A histidine on a helix of the target, a DUF6966 domain-containing protein from Micrococcales, marks the site covered by this 94-residue minibinder. The same helix carries a glutamate and a tryptophan, and a nearby loop presents a methionine and an aspartate.

Target sequence: MSTKPRTVEAARTEILSAIAEVRAAARLGRDEQRAHTADWLDGLFADVSDRRGLREASAQGLTLYRGGMGSFRDVGYAAAGHAVDRLYAALRRGRSWFLRNS

Starting binder: MRYYFRSPRRPADREGGPVYYLWALQEDERGRPKMPVAVGRFPRKLSREELEILRRYLDELLASGEIRSLEEFAEIVARNAEEVLRRELARRRR

Computed backbone of the complex, before any changes:
């Protein structure tokens, strides 16, 4: 959390790491929806190689946090709360205009 | 596109009793997951049979062109799901 990525590749890697944490928490909580979401998110970032692609994939991921019915942040177990918040921060950083293409 | 329905309980309890969702899990033709969508809320957990009735209803509405998206399906579920379930369960039990 304290280290900000400076490149597209570093930001993508941080997002993938946060997705892995969500999947691990979902497994512990038997949370099929968030496990499925984690798999979907992996697919969004699989082919990301430049700033435009990273920003687009991050924007799609951020739609999970819009609120309303079944909000992604509406979790009933502690491990998921931390993982979901970490992923939010990583996705926000993936929208940065200042990342260098690697 | 393939759709699978689940009926998980909302994690936090509220006054007024439990809430169960109707969640649509989605996969493309290659089996890759797509974003899940909550399309309904119920005061009880839907059975496997009820989930299949609603999944078939979604297929019918998409095939007829009456809806083009899960958001449109969610509107129909809000108005019609109890009647559709009641009608189809009665038919199957004759």
């Amino acid at each position: 959390m304290s280290t900000k990525p400076r490149t597209v590749e570093a930001a993508r890697t941080e997002i993938l790491s946060a997705i892995a944490e969500v999947r691990a928490a979902a497994r512990l909580g038997r949370d099929e929806q968030r496990a499925h979401t984690a798999d979907w998110l992996d697919g969004l970032f699989a082919d990301v190689s430049d700033r435009r692609g990273l920003r687009e994939a991050s924007a799609q991921g951020l739609t999970l946090y819009r609120g309303g019915m079944g909000s992604f942040r509406d979790v009933g177990y502690a491990a998921a709360g931390h993982a979901v918040d970490r992923l939010y921060a990583a996705l926000r950083r993936g929208r940065s205009w200042f990342l260098r293409n690697s | 596109m393939r759709y699978y329905f689940r009926s998980p309980r909302r994690p936090a309890d509220r006054e007024g009793g439990p809430v169960y969702y109707l969640w649509a899990l989605q996969e493309d033709e290659r089996g890759r997951p797509k974003m899940p969508v909550a399309v309904g809320r119920f005061p009880r957990k839907l059975s496997r049979e009820e989930l299949e009735i609603l999944r078939r209803y979604l297929d019918e509405l998409l095939a007829s062109g009456e809806i083009r998206s899960l958001e449109e399906f969610a509107e129909i579920v809000a108005r019609n799901a109890e009647e559709v379930l009641r009608r189809e369960l009665a038919r199957r039990r004759r």

The binder meets the target with three strands and their adjoining loops. Its first strand passes the target's Glu32, its second strand and the following loop reach the histidine, His36, and its third strand lies by the target's Met69. All structures and binding outcomes here come from computation, and none is measured. Each mutant is compared with the parent, the best design up to that point, and every swap is in the binder.

## Mutant 1: Pro33 to Ile

Loop residue Pro33, which rests against the target's His36, Asp39 and Trp40, becomes isoleucine. The swap is predicted to impair binding and is dropped. The mutant cannot be placed reliably on the target. Proline's ring may both shape the loop and fit the helix surface in a way a branched side chain cannot.

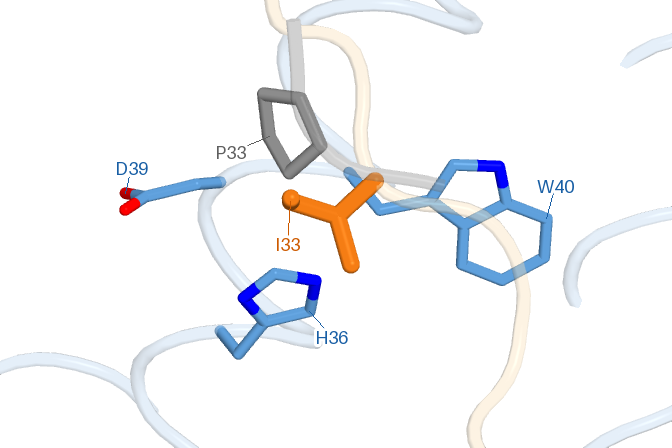
Pro33 to Ile, overlaid with the old side chain in gray, the new one in orange and the target's His36, Asp39 and Trp40 in blue. Only one of the repeated predictions is pictured each time, with dashes for its possible hydrogen bonds; only those that persist from model to model count as bonds in the text.

## Mutant 2: Leu25 to Ser

On the second strand, serine replaces Leu25, which lies against the target's His36. This mutant is expected to be a weaker binder, so leucine stays. Its position on the target is uncertain, but a small polar side chain probably covers the histidine ring poorly.

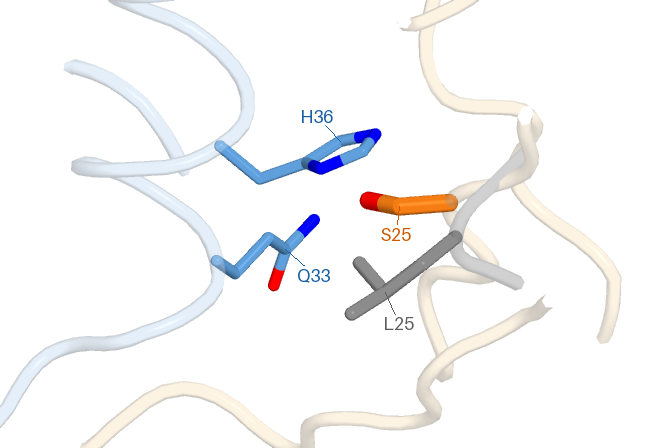
Leu25 to Ser, with the target's Gln33 and His36.

## Mutant 3: Arg6 to Leu and Pro36 to Gly

First-strand Arg6, salt-bridged to the target's Glu32, becomes leucine, while loop residue Pro36, touching the target's His36 and Thr37, becomes glycine. The pair is inferior by the score and is discarded. No dependable model of the complex emerges. The lost charge pair or a floppier loop could be responsible, and the two cannot be separated.

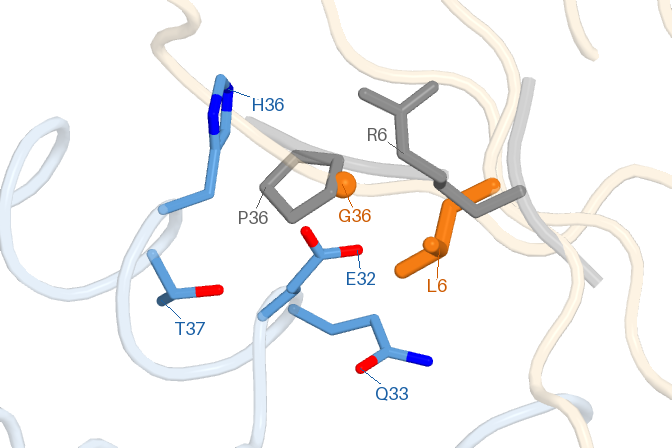
An overlay of Arg6 to Leu and Pro36 to Gly, with the target's Glu32, Gln33, His36 and Thr37.

## Mutant 4: Val39 to Trp

Val39 on the third strand only grazes the target's Met69 and is swapped for tryptophan. The modelled interaction gets weaker, and the parent stands. The new contacts are unclear, though the bulky ring may be hard to accommodate where a compact valine suits the strand.

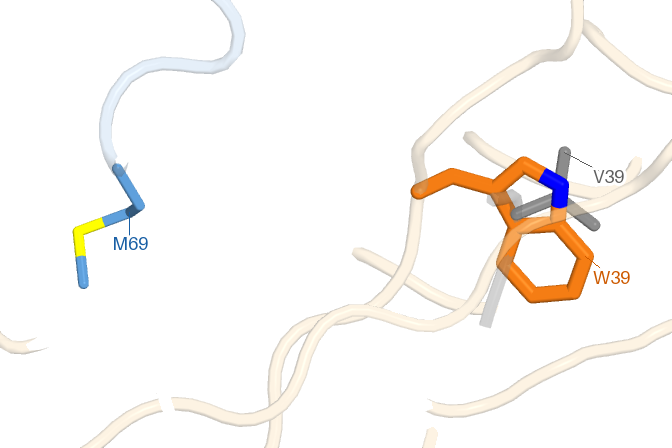
Val39 to Trp, beside the target's Met69.

## Mutant 5: Arg6 to Tyr

Tyrosine replaces Arg6, the salt-bridge partner of the target's Glu32. The swap is predicted to improve binding greatly, and this mutant becomes the parent. Tyr6 hydrogen-bonds to the target's backbone at Arg30 and Glu32 and lies against Glu32 and Gln33, while the binder's Tyr4 gains a hydrogen bond to Glu32. A ring with a polar tip seems to suit this spot because it supplies both surface contact and hydrogen bonding.

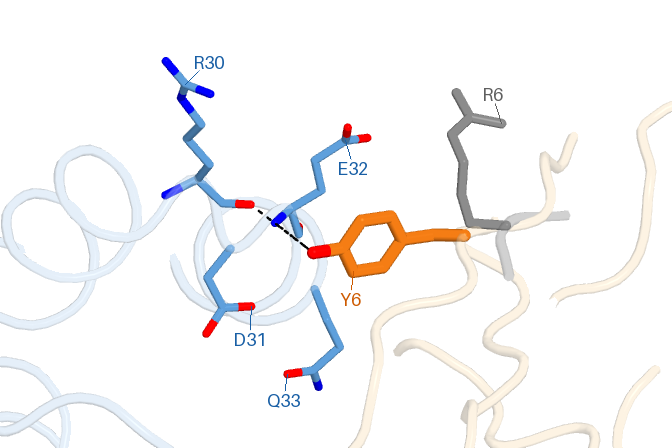
Arg6 to Tyr, with the target's Arg30, Asp31, Glu32 and Gln33.

## Mutant 6: Leu25 to Asn

Leu25, now nestled against the target's Glu32, Gln33 and His36, becomes asparagine. The change is predicted to be strongly deleterious and is not kept. The binder has no trustworthy placement. Asparagine is close to leucine in size, so together with the serine result this suggests a need for nonpolar surface.

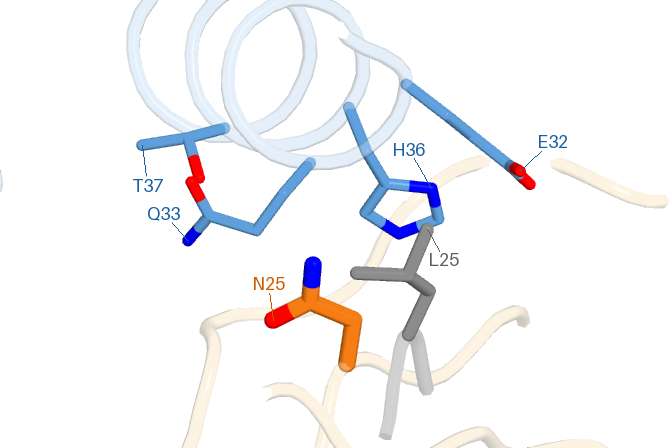
Leu25 to Asn, with the target's Glu32, Gln33, His36 and Thr37.

## Mutant 7: Glu27 to Tyr

Glu27, a loop residue with no consistent target contact, is swapped for tyrosine. The mutant is expected to be a stronger binder and takes over as parent. Tyr27 lies against the target's His36. That added cover probably outweighs two side effects: the binder's Arg9 approaches the target's Arg30, another positive charge, and the binder's Pro36 loses touch with the target's Thr37.

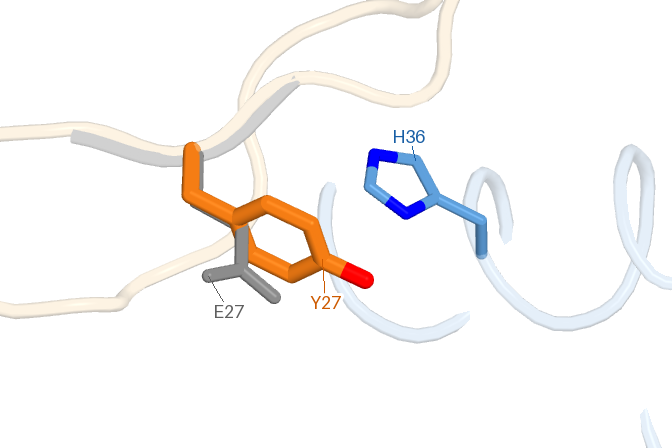
Glu27 to Tyr, beside the target's His36.

## Mutant 8: Leu25 to Asn and Arg41 to Gln

Asparagine again replaces Leu25 at the target's Glu32, Gln33 and His36, and glutamine replaces third-strand Arg41, which has no lasting contact. The combination is far inferior by the score and is rejected. Asn25 keeps only His36, Gln41 reaches the target's Met69, and the binder's Arg14 leaves the target's Asp74. Asn25 is the likely cause, given its effect alone in mutant 6.

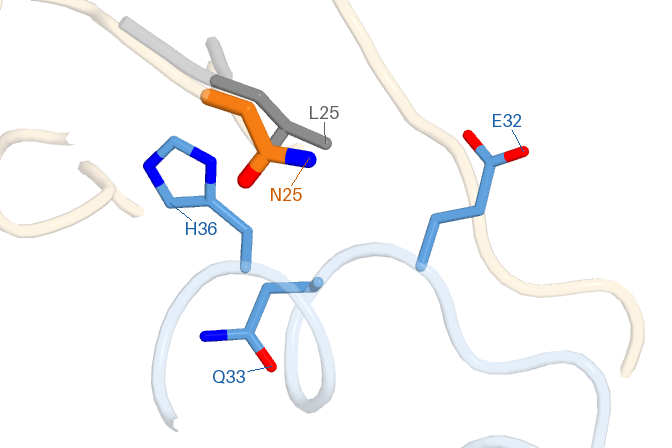
Leu25 to Asn, shown with the target's Glu32, Gln33 and His36.

## Mutant 9: Pro8 to Gln and Arg41 to Gln

Pro8 on the first strand and Arg41 on the third, neither in regular contact with the target, both become glutamine. The modelled interaction gets stronger, and both swaps pass into the parent. Gln8 hydrogen-bonds to the target's Asp31, and Gln41 rests on its Met69. Elsewhere in the binder, Pro11 meets the target's Gly76, Arg9 is no longer close to its Arg30, and Ala12 and Arg14 lose contact with its Asp74. The new contacts and reduced repulsion may all help, but neither swap can be credited alone.

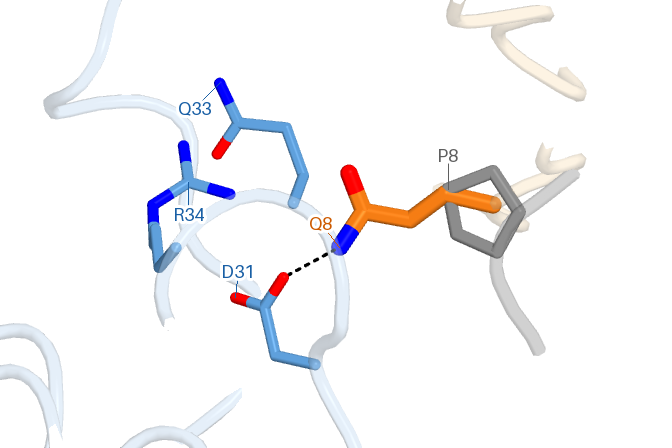
Pro8 to Gln, with the target's Asp31, Gln33 and Arg34.

## Mutant 10: Met35 to Arg

Loop residue Met35, which sits on the target's Trp40, Thr63 and Leu64, becomes arginine. This is predicted to impair binding severely, so methionine is retained. The binder adopts a different pose, with Arg35 just brushing the target's Gln60. The largely hydrophobic patch probably cannot compensate for burying a charge.

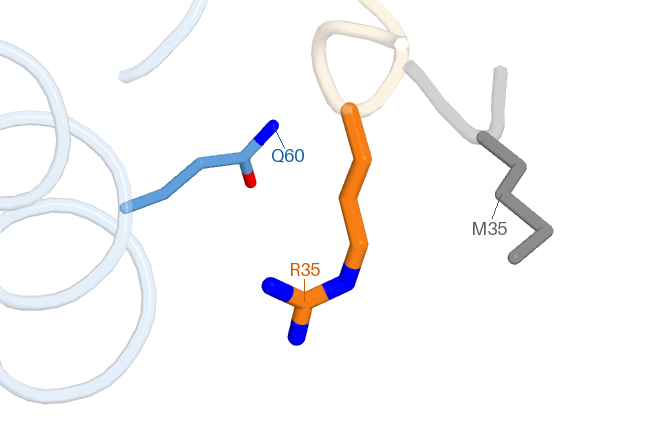
An overlay of Met35 to Arg, with the target's Gln60.

## Mutant 11: Gln41 to Ile

Isoleucine replaces Gln41, which touches the target's Met69. The swap is predicted to be neutral, and the parent is unchanged. Ile41 keeps that contact, although the binder's Tyr21 loses its own with Met69. Either side chain apparently offers the methionine enough surface.

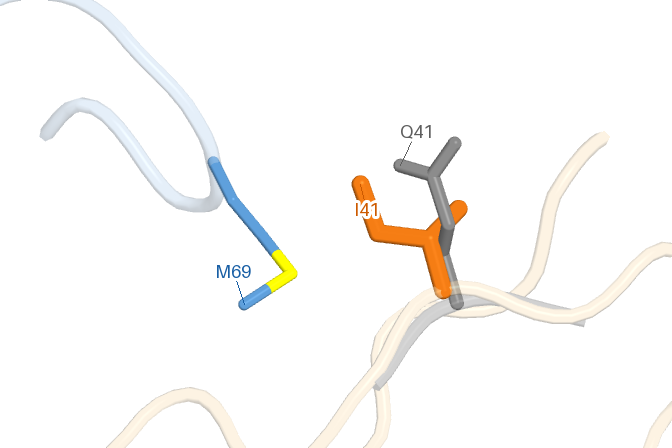
Gln41 to Ile, beside the target's Met69.

## Mutant 12: Tyr4 to Arg

First-strand Tyr4, hydrogen-bonded to the target's Glu32, becomes arginine. The mutant is about level with the parent by the score and is not adopted. Arg4 forms a salt bridge with the same glutamate, so one polar interaction seems to stand in for the other.

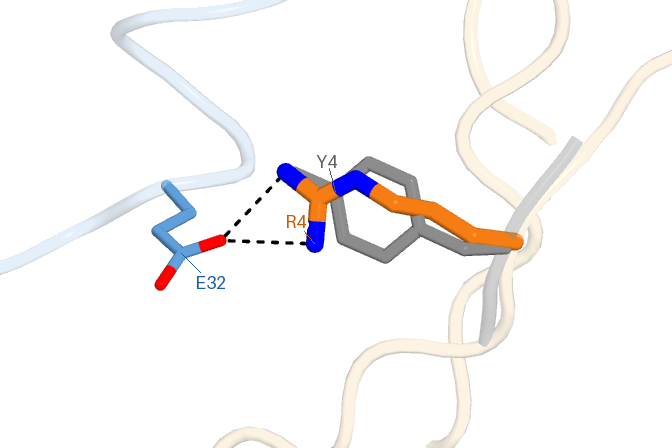
Tyr4 to Arg, with the target's Glu32.

## Mutant 13: Tyr6 to Ser

Serine replaces Tyr6, which bonds to the target's backbone at Arg30 and Glu32 and covers Glu32 and Gln33. The mutant is expected to be a much weaker binder and is dropped. Ser6 hydrogen-bonds to Glu32, but the ring's packing disappears, as does the bond from the binder's Tyr4 to Glu32. A new hydrogen bond between the binder's Tyr27 and the target's His36 does not make up for this. A hydroxyl seems insufficient without the ring's reach and surface.

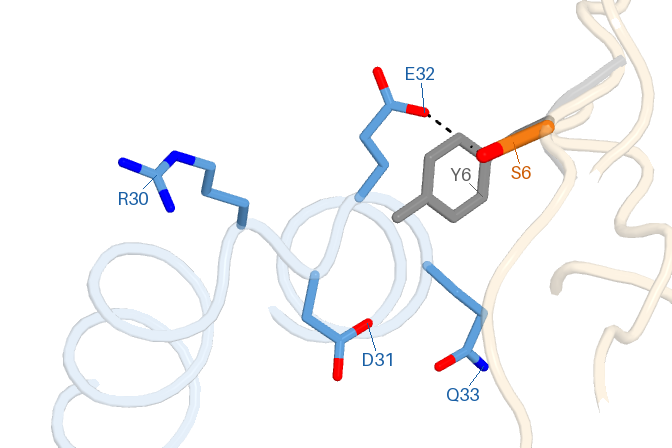
Tyr6 to Ser, with the target's Arg30, Asp31, Glu32 and Gln33.

## Mutant 14: Gly40 to Phe

Gly40 on the third strand, in marginal contact with the target's Met69, becomes phenylalanine. The modelled interaction stays about the same, and glycine remains. Phe40 also only skims Met69, so the extra bulk appears to add no useful interface.

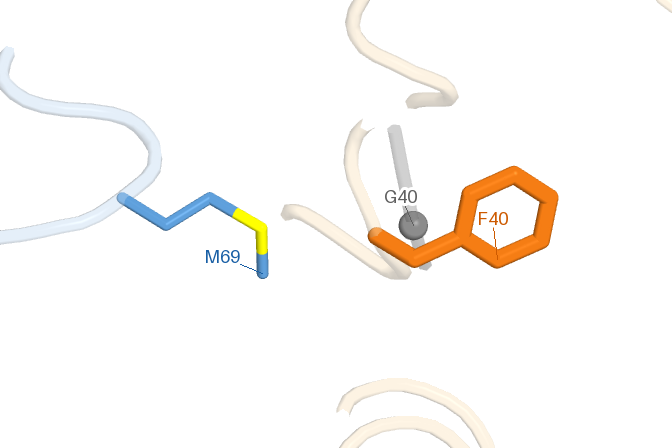
Gly40 to Phe, beside the target's Met69.

## Mutant 15: Gln8 to Ser and Lys34 to Arg

Gln8, hydrogen-bonded to the target's Asp31, becomes serine, and loop residue Lys34, whose backbone bonds to the target's His36, becomes arginine. Together they are predicted to be highly deleterious, and neither is kept. Arg34 preserves the backbone bond, but Ser8 finds no stable partner. The binder's Tyr4 loses the target's Glu32, and Leu25 loses both Glu32 and Gln33. In return, the binder gains a salt bridge from Arg14 to the target's Asp74 and a hydrogen bond from Tyr27 to His36. Serine may be too short to hold this edge of the interface, though Arg34 could also contribute.

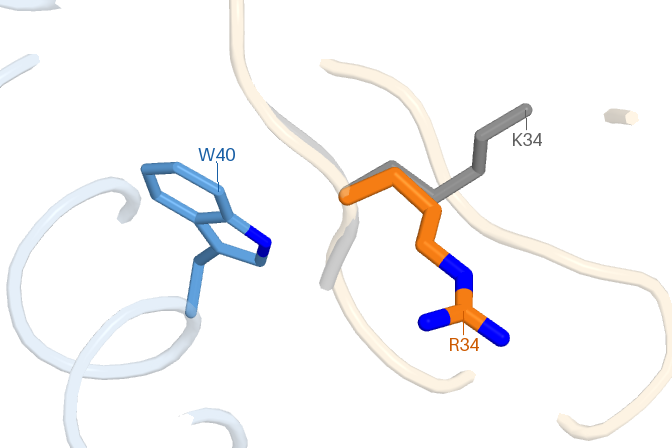
Lys34 to Arg, with the target's Trp40.

## Mutant 16: Tyr21 to Val

Second-strand Tyr21, which touches the target's Met69 and hydrogen-bonds to its Asp74, is swapped for valine. Predicted binding is essentially unchanged, and the parent stays. Val21 hardly reaches Met69, while the binder's Gln8 gains a hydrogen bond to the target's Arg34. Either the tyrosine contributes little or the new bond offsets its loss.

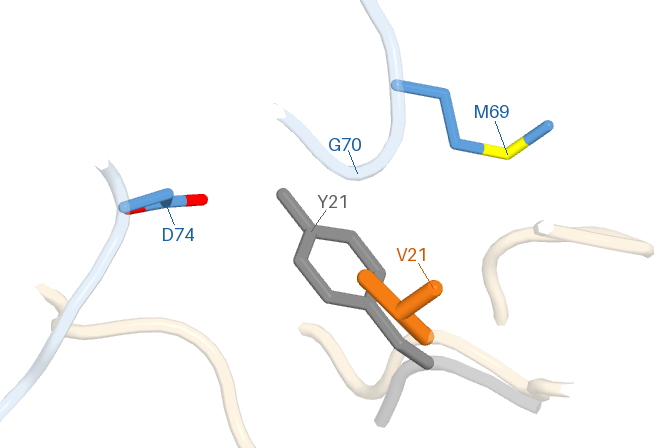
Tyr21 to Val, with the target's Met69, Gly70 and Asp74.

## Mutant 17: Arg10 to Lys

Lysine replaces first-strand Arg10, which lies against the target's Asp74 and forms a salt bridge with it. The change is predicted to be neutral and is not carried forward. Lys10 makes the same contacts, suggesting that either long, positive side chain serves.

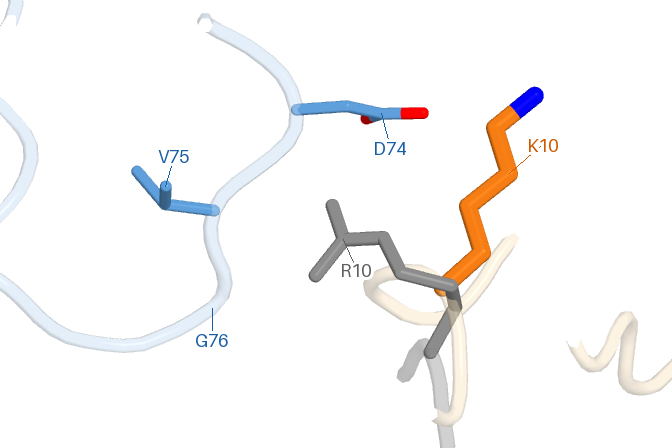
Arg10 to Lys, with the target's Asp74, Val75 and Gly76.

## Mutant 18: Arg10 to Glu and Tyr21 to Phe

Arg10, paired with the target's Asp74, becomes glutamate, and Tyr21, contacting the target's Met69 and Asp74, becomes phenylalanine. The modelled interaction gets much weaker, so the parent is retained. Glu10 puts a negative charge near Asp74, while Phe21 touches the target's Met69 and Gly70 but lacks the hydrogen bond. Since valine is tolerated at position 21, charge reversal is the likelier cause, although it is not tested alone.

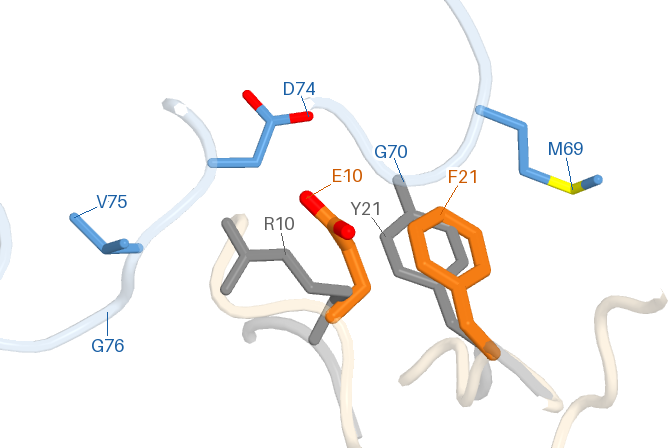
Arg10 to Glu and Tyr21 to Phe, with the target's Met69, Gly70, Asp74, Val75 and Gly76.

## Mutant 19: Arg10 to Met and Leu25 to Gln

Methionine replaces Arg10 at the target's Asp74, and glutamine replaces Leu25 at its Glu32, Gln33 and His36. The mutant is far inferior by the score and is discarded. Its arrangement on the target is too uncertain to assign contacts. Removing the salt bridge and making position 25 polar could both matter.

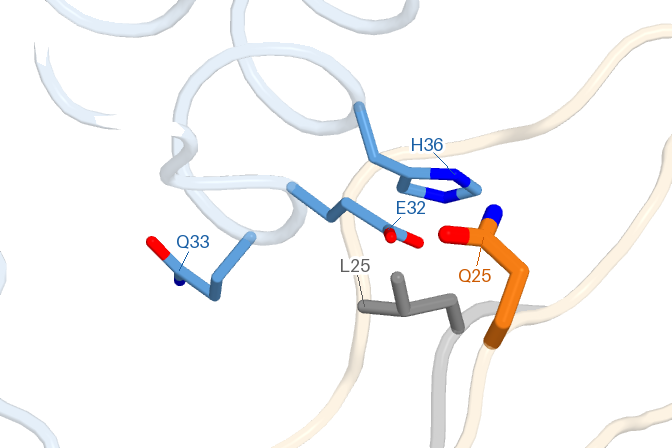
An overlay of Leu25 to Gln, with the target's Glu32, Gln33 and His36.

## What the target wants from a binder

The best design is mutant 9, which carries Arg6 to Tyr, Pro8 to Gln, Glu27 to Tyr and Arg41 to Gln. It is expected to be a much stronger binder than the starting design, and its interface is modelled with confidence.

Final binder: MRYYFYSQRRPADREGGPVYYLWALQYDERGRPKMPVAVGQFPRKLSREELEILRRYLDELLASGEIRSLEEFAEIVARNAEEVLRRELARRRR

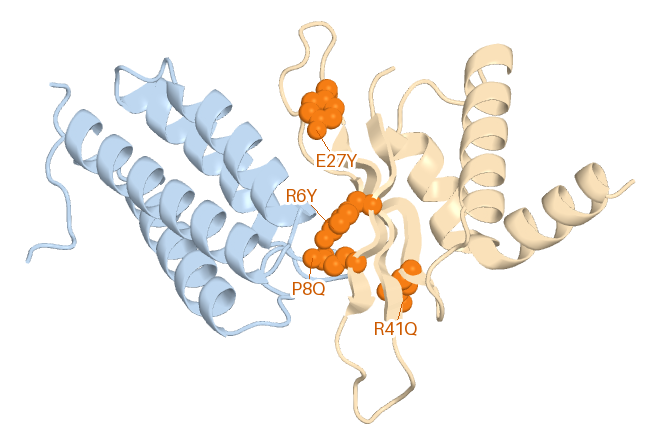
The final complex, with the target in pale blue, the binder in pale orange and side chains that differ from the start as orange spheres.

Along the binder's first strand, the predictions favor side chains that reach the target's acidic residues. Tyrosine at position 6 brings the largest predicted gain, combining ring contact with hydrogen bonds to the target's backbone. Position 4 accepts tyrosine or arginine opposite the target's Glu32, and position 10 accepts arginine or lysine opposite its Asp74. Glutamine at position 8 appears to suit the target's Asp31, though that evidence comes from paired swaps.

Around the target's His36, the predictions favor nonpolar and ring surfaces from the binder's Leu25, Tyr27 and Pro33, with backbone hydrogen bonds from Gln26 and Lys34. They also favor the binder's Met35 on the target's Trp40 and Leu64. Binder positions 21, 40 and 41, near the target's Met69, are more tolerant.

The predictions argue against a polar residue at position 25, serine at 6, isoleucine at 33, arginine at 35, tryptophan at 39 and, probably, a negative charge at 10.